The surface that the nanobody covers on the PTS EIIA type-2 domain-containing protein from Novibacillus thermophilus is mixed. Nonpolar helix side chains form a greasy patch, and the loops beside it carry histidines, acids, a lysine and an arginine. All structures and binding outcomes here are computational estimates from predicted interfaces; none has been measured.

Target sequence: MLEDVLAPELIKLDVEVENWQEAVRQAGQLLIDHNHVEPRYVDAMVRMVEENGPYIVIDQGVAMPHARPEDGVKSLGLSLLRLSNPVNFGHDKNDPVKLVICLSSVDAEMHLNALRQLASILSDNENKQILLTGGKEAILEKVQEVSQI

Starting nanobody sequence: QVQLVESGGGLVQAGDSLTLSCAASGRTSSLKSMGWFRQHPGKEREFVASILLSDGDTYYADSVKGRFTISRDDVKNMVYLQMNSLKPEDTAVYYCAADLFSSGILFPGNVAYWGQGTQVTVSS

The predicted pose of the binder on its target:
């Protein structure tokens, strides 16, 4: 279960995009390709930001796009997209964004565990730097290390 | 583990004021934001107000700006929602919510902890 939250196929590093919409769609595509969500979930994530503002930018440089379970979630999933050039979502404090971490959830307990693990990583500057600059194996190792606590 | 307990709900007349309180207990040092959602009958929970615990910045839904004020007491681990000029449209179950991130406004998918809810009823 924990090893299904983030797998190498769910990580794409040093991607160039033109805007935040493209970043969200690419990060969401990883969830589609791994059978965590239907394609309409990605459309819903973009609409949520357009309609409700950029409040899914959860930390300096980090966005966590998500939509509702009824918007096509099949299972709990997490993807990580790191941008080569950061983009603005419109958040007055946390832009520009370099990490886009998409979450899909139907299970409240697993969802909460994913939130706690991500929050733990982001609160430690050295661990956050691994996400911002490290390779896939370093990222996966850190996520696994935090998930075992 | 964090527990959130709301209090202060009740029945009031249009134009009245009411203060909701939310007490947080447990591992509260991990919390980054606290706030309030409300749920009208047959509808989804909607954001009302939030406060970023690091600097005290506040955020409000457009429908409550100028009427509602969120505040906190860090010593008591309390968050308050002062609701002034209440309207029948404010009738809802109000939920305290907390998350572990620095987004400011709370999104339901970011919320780590929910309270049990308190009913606010505004009669015309």
């Amino acid at each position: 279960m924990l090893e299904d939250v983030l797998a190498p196929e769910l990580i794409k590093l040093d991607v160039e995009v033109e805007n935040w919409q493209e970043a969200v769609r690419q990060a969401g595509q990883l969830l589609i390709d791994h059978n965590h969500v239907e394609p309409r979930y990605v459309d819903a994530m973009v609409r949520m930001v357009e309609e409700n503002g950029p409040y899914i930018v959860i930390d300096q440089g980090v966005a966590m796009p998500h939509a509702r379970p009824e918007d096509g979630v099949k299972s709990l999933g997490l993807s990580l997209l790191r941008l080569s050039n950061p983009v603005n979502f419109g958040h007055d404090k946390n832009d520009p964004v370099k990490l886009v971490i998409c979450l899909s959830s139907v299970d409240a307990e697993m969802h909460l565990n994913a939130l706690r693990q991500l929050a733990s990583i982001l609160s430690d500057n050295e661990n956050k730097q691994i996400l911002l600059t490290g390779g896939k194996e370093a990222i996966l190792e850190k996520v696994q290390e935090v998930s075992q606590i | 583990q964090v527990q959130l307990v709301e209090s202060g709900g009740g029945l009031v007349q249009a134009g009245d004021s009411l203060t909701l309180s939310c007490a947080a207990s447990g591992r509260t040092s991990s919390l980054k934001s606290m706030g309030w959602f409300r749920q009208h009958p047959g509808k989804e929970r909607e954001f009302v107000a939030s406060i970023l615990l690091s600097d005290g910045d506040t955020y409000y839904a457009d429908s409550v700006k100028g009427r509602f004020t969120i505040s906190r007491d860090d010593v008591k681990n309390m968050v308050y929602l002062q609701m002034n000029s209440l309207k029948p449209e404010d009738t809802a179950v109000y939920y305290c919510a907390a998350d572990l991130f620095s987004s400011g406004i709370l999104f339901p998918g970011n919320v780590a902890y929910w309270g049990q809810g308190t009913q606010v009823t505004v009669s015309s």

In the starting model, CDR3 supplies most of the interface. Binder Leu100 and Phe101 sit on the greasy patch (target Ile58, Leu115, Arg116, Ala119), and Phe107 packs against target Asn52, Tyr55, Ile56 and His66. In CDR2, Asp55 and Asp57 form salt bridges with target Lys93. This sequence is the first parent sequence; each mutant is compared with the parent sequence current at that point.

## Trial 1: Ser102 to Arg, Phe107 to Ile

The Ser102 to Arg, Phe107 to Ile mutant shows improved predicted binding and becomes the parent sequence. Both mutations are in CDR3. Arg102 keeps the backbone hydrogen bonds of Ser102 to target Ile58 and Asn94 and adds a salt bridge with target Asp59. Ile107 keeps Tyr55 and Ile56 but loses Asn52 and His66. The new charge pairing plausibly helps, though the two mutations are not separated.

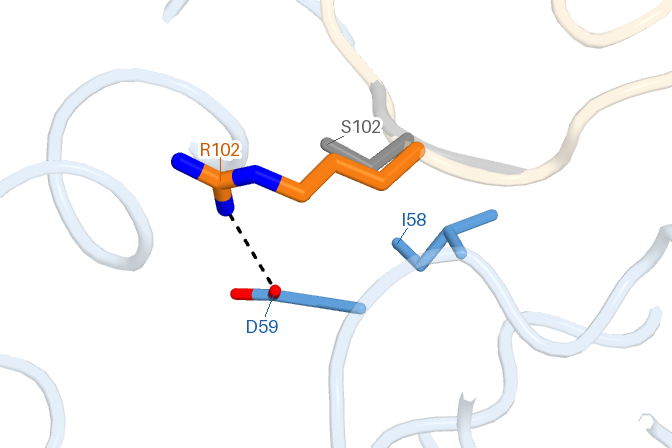
Close-up of Ser102 to Arg beside target Ile58 and Asp59, with the old side chain gray, the new one orange and the target's residues blue. In every panel, a dashed line is a polar contact in that particular model; the text follows the consensus of the predictions, so the two can differ.

## Trial 2: Ile105 to Val, Ile107 to Phe

For Ile105 to Val with Ile107 to Phe, the predicted binding outlook is neutral, and the parent sequence stays. Val105 still packs on target Tyr55, as Ile105 does. Phe107 reaches target Met48 and Asn52 and keeps Ile56, but gives up Tyr55. The exchange of one nonpolar contact set for another may explain the level result.

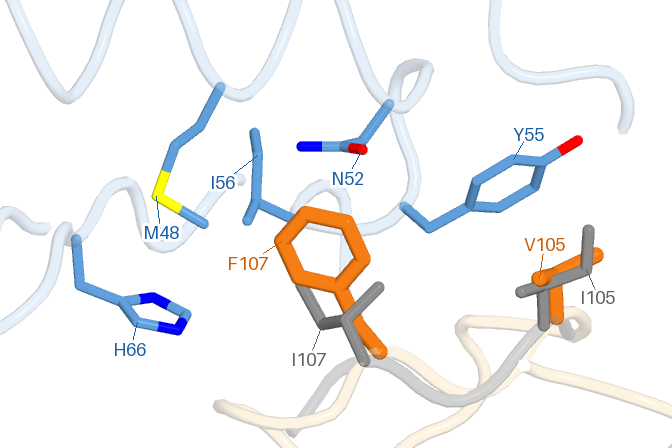
Close-up of Ile107 to Phe and Ile105 to Val near target Met48, Asn52, Tyr55, Ile56 and His66.

## Trial 3: Ile105 to Val, Gly109 to Ser

Ile105 to Val together with Gly109 to Ser appears beneficial to binding in the prediction, and both mutations enter the parent sequence. Val105 again keeps the packing on target Tyr55. At position 109, the backbone hydrogen bond to target His111 remains, and the serine side chain adds one to target His66. That added polar contact is a likely contributor, since glycine has no side chain to offer.

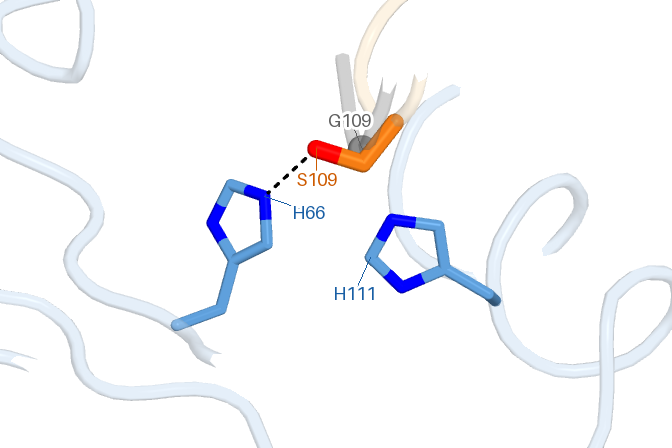
Close-up of Gly109 to Ser beside target His66 and His111.

## Trial 4: Leu52 to Arg, Ile107 to Phe

The Leu52 to Arg, Ile107 to Phe mutant shows reduced predicted binding, so the parent sequence stays. Leu52, in CDR2, lies only loosely against target Lys93; Arg52 packs on that lysine but brings a like charge to it. Phe107 gains target Met48 and Asn52, while Val105 loses Tyr55. Repulsion between Arg52 and Lys93 is a reasonable inference for the loss.

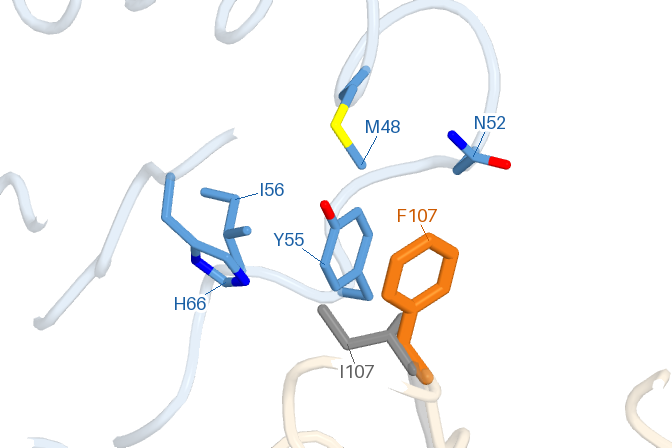
Close-up of Ile107 to Phe near target Met48, Asn52, Tyr55, Ile56 and His66.

## Trial 5: Leu100 to Val, Val105 to Ile

The predicted outlook for Leu100 to Val with Val105 to Ile is strongly negative, and the parent sequence stays. Leu100 packs on target Arg116 and Ala119; the shorter Val100 holds only Ala119. Ile105 makes a weaker contact with Tyr55 than Val105 does, and Ser103 loses its side-chain hydrogen bond to the Tyr55 backbone. Lost nonpolar coverage at position 100 may contribute, but the pair cannot be untangled.

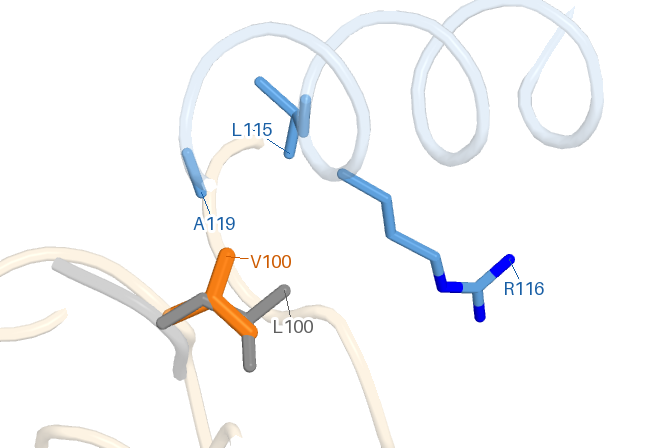
Close-up of Leu100 to Val near target Leu115, Arg116 and Ala119.

## Trial 6: Ser103 to Gly, Ser109 to Leu, Tyr113 to Lys

This triple mutant, Ser103 to Gly, Ser109 to Leu and Tyr113 to Lys, appears inconsequential for predicted binding; the parent sequence stays. Gly103 loses the side-chain hydrogen bond to the Tyr55 backbone but keeps its own backbone bond to target His91. Leu109 replaces a hydrogen bond to His66 with packing on it. Tyr113 has only a marginal contact with target Arg116, and Lys113 has none. Gains and losses may simply offset one another.

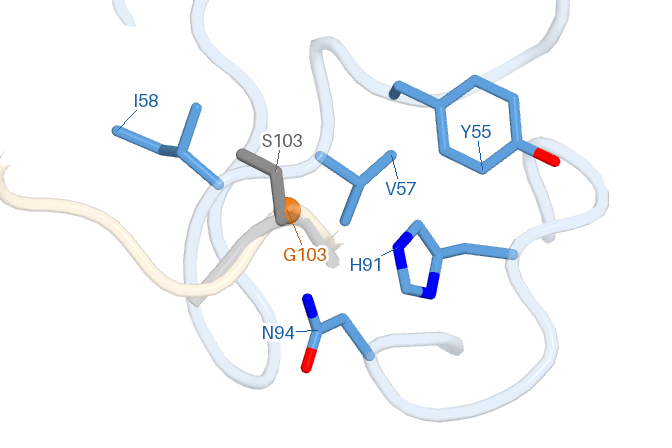
Close-up of Ser103 to Gly near target Tyr55, Val57, Ile58, His91 and Asn94.

## Trial 7: Ser103 to Phe, Ser109 to Arg

The Ser103 to Phe, Ser109 to Arg mutant shows greatly reduced predicted binding, and the parent sequence stays. Phe103 packs on target Ile56, Ile58, Met64 and His66, but the whole binder shifts. Arg102 loses its backbone bonds to Ile58 and Asn94, and Arg109 moves to target Pro69 and Ala108. Two much larger side chains probably do not fit the original arrangement, so new packing comes at the cost of established contacts.

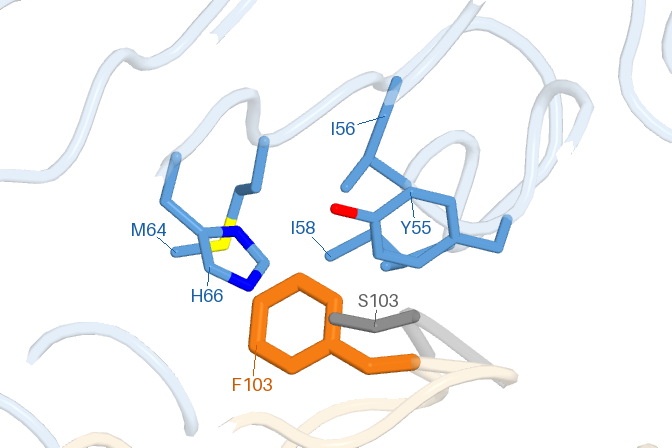
Close-up of Ser103 to Phe near target Tyr55, Ile56, Ile58, Met64 and His66, with the old binder laid onto the new pose.

## Trial 8: Ser30 to Val, Ile107 to Phe, Asn110 to Leu

For Ser30 to Val, Ile107 to Phe and Asn110 to Leu, the predicted binding outlook is neutral, and the parent sequence stays. Residue 30, in CDR1, has no steady target contact before or after. Phe107 packs on target Tyr55, Ile56 and His66, and Leu110 turns a loose contact into packing on His66. Against this, Phe101 loses Leu115 and Ser103 loses its side-chain bond to the Tyr55 backbone, which may cancel the gain.

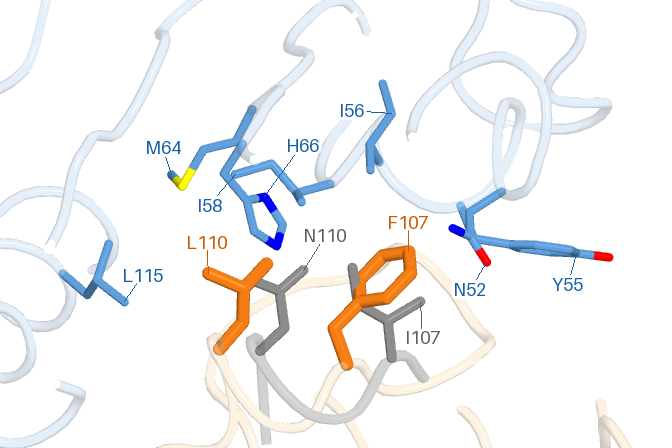
Close-up of Asn110 to Leu and Ile107 to Phe near target Asn52, Tyr55, Ile56, Ile58, Met64, His66 and Leu115.

## Trial 9: Phe101 to Arg, Tyr113 to Thr

Phe101 to Arg with Tyr113 to Thr appears severely detrimental to predicted binding; the parent sequence stays. Phe101 packs on target Ile58, Leu115 and Ala119. The model cannot place this mutant reliably, so its new contacts cannot be read. A charged side chain is poorly suited to such nonpolar surroundings, which plausibly matters more than the marginal contact of Tyr113.

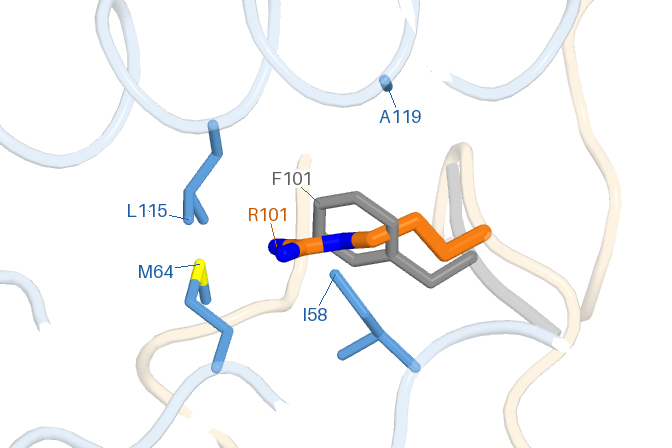
Close-up of Phe101 to Arg near target Ile58, Met64, Leu115 and Ala119, with the mutant laid onto the earlier design's pose.

## Trial 10: Leu100 to Tyr, Ser103 to Arg

The Leu100 to Tyr, Ser103 to Arg mutant shows greatly reduced predicted binding, and the parent sequence stays. Leu100 packs on target Arg116 and Ala119, while Ser103 bonds to Tyr55 and His91. No dependable placement emerges for the mutant. Both replacements are bulkier, and crowding is a possible cause, but neither can be blamed alone.

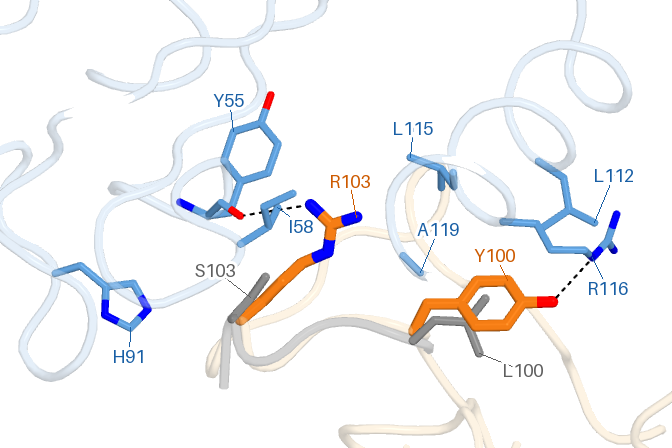
Close-up of Ser103 to Arg and Leu100 to Tyr near target Tyr55, Ile58, His91, Leu112, Leu115, Arg116 and Ala119.

## Trial 11: Leu100 to Ile, Arg102 to Gly

The predicted outlook for Leu100 to Ile with Arg102 to Gly is strongly negative; the parent sequence stays. Ile100 still packs on target Arg116 and Ala119. Gly102 keeps the backbone bonds to Ile58 and Asn94 but loses the salt bridge with Asp59. The contacts alone hardly account for so large a drop; added loop flexibility from glycine is one possibility.

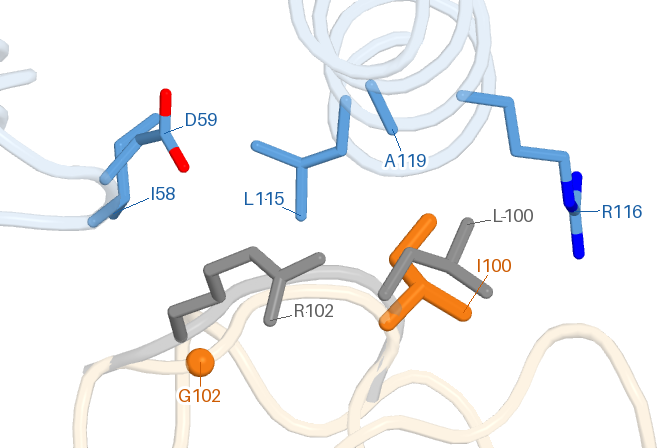
Close-up of Arg102 to Gly and Leu100 to Ile near target Ile58, Asp59, Leu115, Arg116 and Ala119.

## Trial 12: Asp99 to Ser, Ile107 to Phe, Asn110 to Leu

Asp99 to Ser, Ile107 to Phe and Asn110 to Leu together appear beneficial to predicted binding, and all three enter the parent sequence. Residue 99 has no steady target contact before or after. Phe107 now packs on target Met48, Asn52, Tyr55 and Ile56, and Leu110 packs on His66. In CDR2, Leu52 packs on Lys93 and Tyr59 gains a hydrogen bond to Asp92. Broader nonpolar coverage is a plausible reason, but the share due to Asp99 to Ser is unknown.

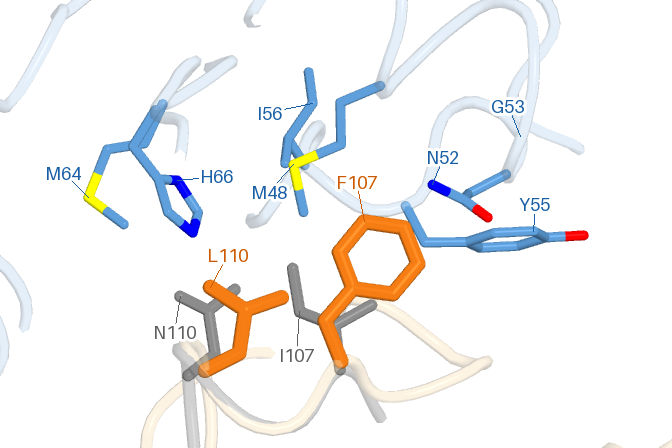
Close-up of Ile107 to Phe and Asn110 to Leu near target Met48, Asn52, Gly53, Tyr55, Ile56, Met64 and His66.

## Trial 13: Tyr59 to Thr, Ala112 to Gln, Tyr113 to Leu

The Tyr59 to Thr, Ala112 to Gln, Tyr113 to Leu mutant shows greatly reduced predicted binding; the parent sequence stays. Tyr59 packs on and hydrogen-bonds to target Asp92, whereas the smaller Thr59 has no steady contact. Gln112 gains packing on target Leu112, but binder Leu52 loses Lys93 and Ser103 loses the Tyr55 backbone. Losing the large side chain of Tyr59 may contribute, without being isolated as the cause.

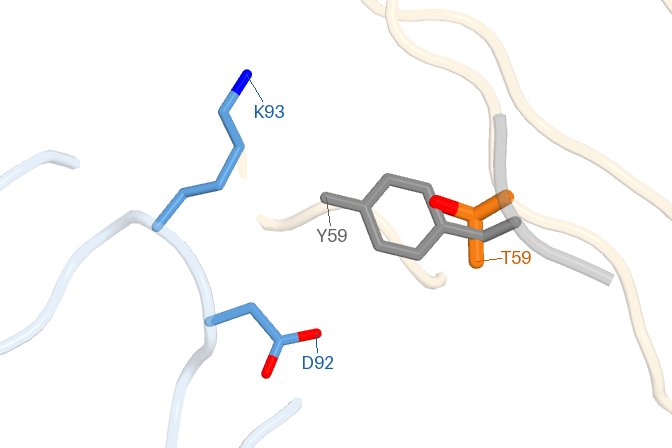
Close-up of Tyr59 to Thr near target Asp92 and Lys93.

## Trial 14: Phe101 to Thr, Arg102 to Leu

For Phe101 to Thr with Arg102 to Leu, the predicted binding outlook is strongly negative, and the parent sequence stays. The parent residues pack on Ile58, Leu115 and Ala119 and pair with Asp59, respectively. The mutant has no trustworthy placement. Threonine is smaller and more polar than phenylalanine, so it probably fills the greasy patch poorly; the effect of Leu102 remains unresolved.

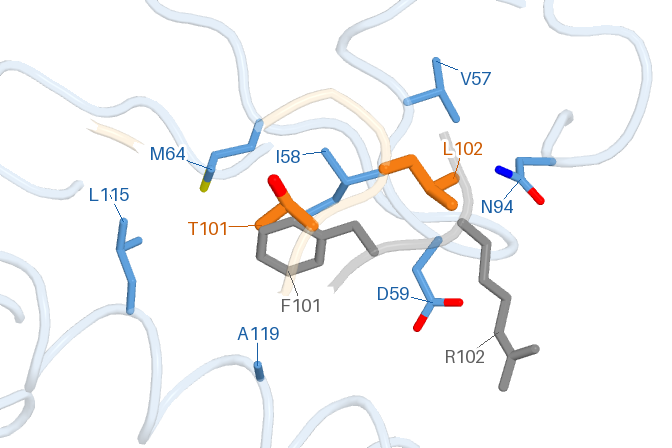
Close-up of Arg102 to Leu and Phe101 to Thr near target Val57, Ile58, Asp59, Met64, Asn94, Leu115 and Ala119.

## Trial 15: Asp55 to Glu, Arg102 to Lys

Asp55 to Glu with Arg102 to Lys appears inconsequential for predicted binding, and the parent sequence stays. Glu55 loses the salt bridge with target Lys93, and Lys102 loses the one with Asp59 while keeping the backbone bonds to Ile58 and Asn94. Both mutations preserve charge, which may soften the loss, although the contacts do not fully explain the level result.

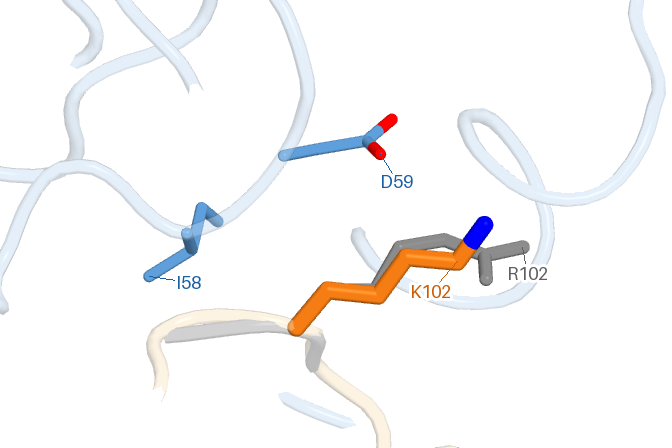
Close-up of Arg102 to Lys near target Ile58 and Asp59.

## Trial 16: Lys32 to Arg, Phe101 to Leu, Tyr113 to Arg

The Lys32 to Arg, Phe101 to Leu, Tyr113 to Arg mutant shows greatly reduced predicted binding, and the parent sequence stays. Residue 32, in CDR1, only grazes target Ser123 either way. Leu101 keeps Ile58 and Ala119 but loses Leu115, and Arg113 sits near the like charge of target Arg116. Tyr59 also loses its bond to Asp92. Reduced packing and charge repulsion are both plausible, unseparated causes.

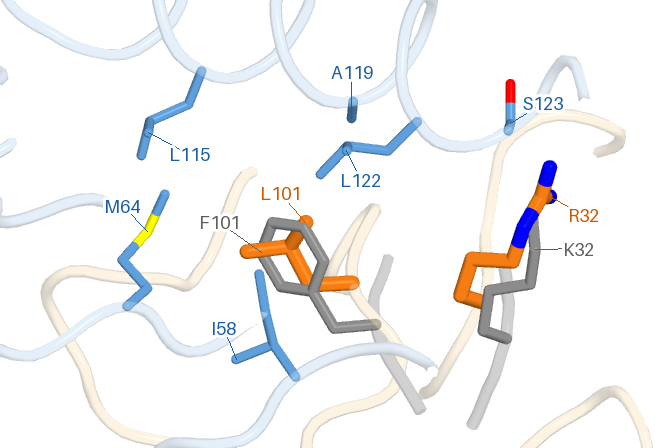
Close-up of Phe101 to Leu and Lys32 to Arg near target Ile58, Met64, Leu115, Ala119, Leu122 and Ser123.

## Final sequence

The best predicted sequence is the mutant from Trial 12. It differs from the start by Asp99 to Ser, Ser102 to Arg, Ile105 to Val, Gly109 to Ser and Asn110 to Leu, with Phe107 restored. Its predicted binding is far better than that of the start.

Final nanobody sequence: QVQLVESGGGLVQAGDSLTLSCAASGRTSSLKSMGWFRQHPGKEREFVASILLSDGDTYYADSVKGRFTISRDDVKNMVYLQMNSLKPEDTAVYYCAASLFRSGVLFPSLVAYWGQGTQVTVSS

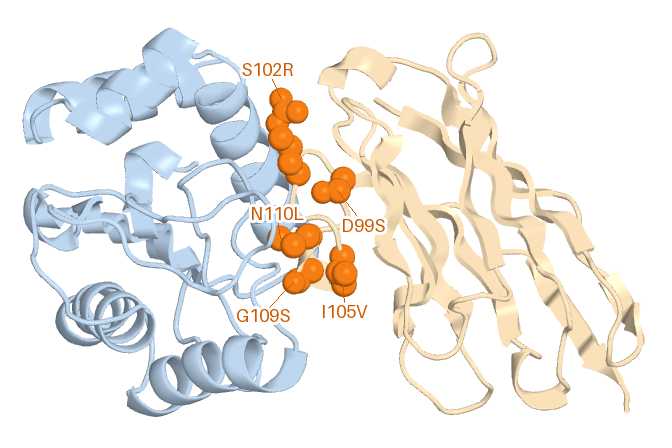
The whole final complex, with the target pale blue, the binder pale orange and the side chains that differ from the start shown as orange spheres.

## What this target wants from a binder

The predictions favor a nonpolar CDR3 centre: leucine at 100 and phenylalanine at 101, against target Ile58, Leu115, Arg116 and Ala119. Every replacement tried at either position falls in a much weaker mutant, though always alongside another mutation. At 102, arginine can pair with Asp59; lysine is tolerated in company, while glycine and leucine appear only in poor combinations. A small residue suits 103, where glycine is tolerated and the mutants with phenylalanine or arginine fare badly.

Around target Tyr55 and His66, the predictions favor valine at 105, phenylalanine at 107, serine at 109 and leucine at 110. Isoleucine also serves at 107, and leucine at 109 is tolerated in combination. In CDR2, acids at 55 and 57 suit Lys93, although the salt bridge from 55 seems dispensable, and Tyr59 is worth keeping for Asp92. The clearest things to avoid are positive charge at 52, facing Lys93, and polar or charged side chains at 101; both cautions rest on combined mutations.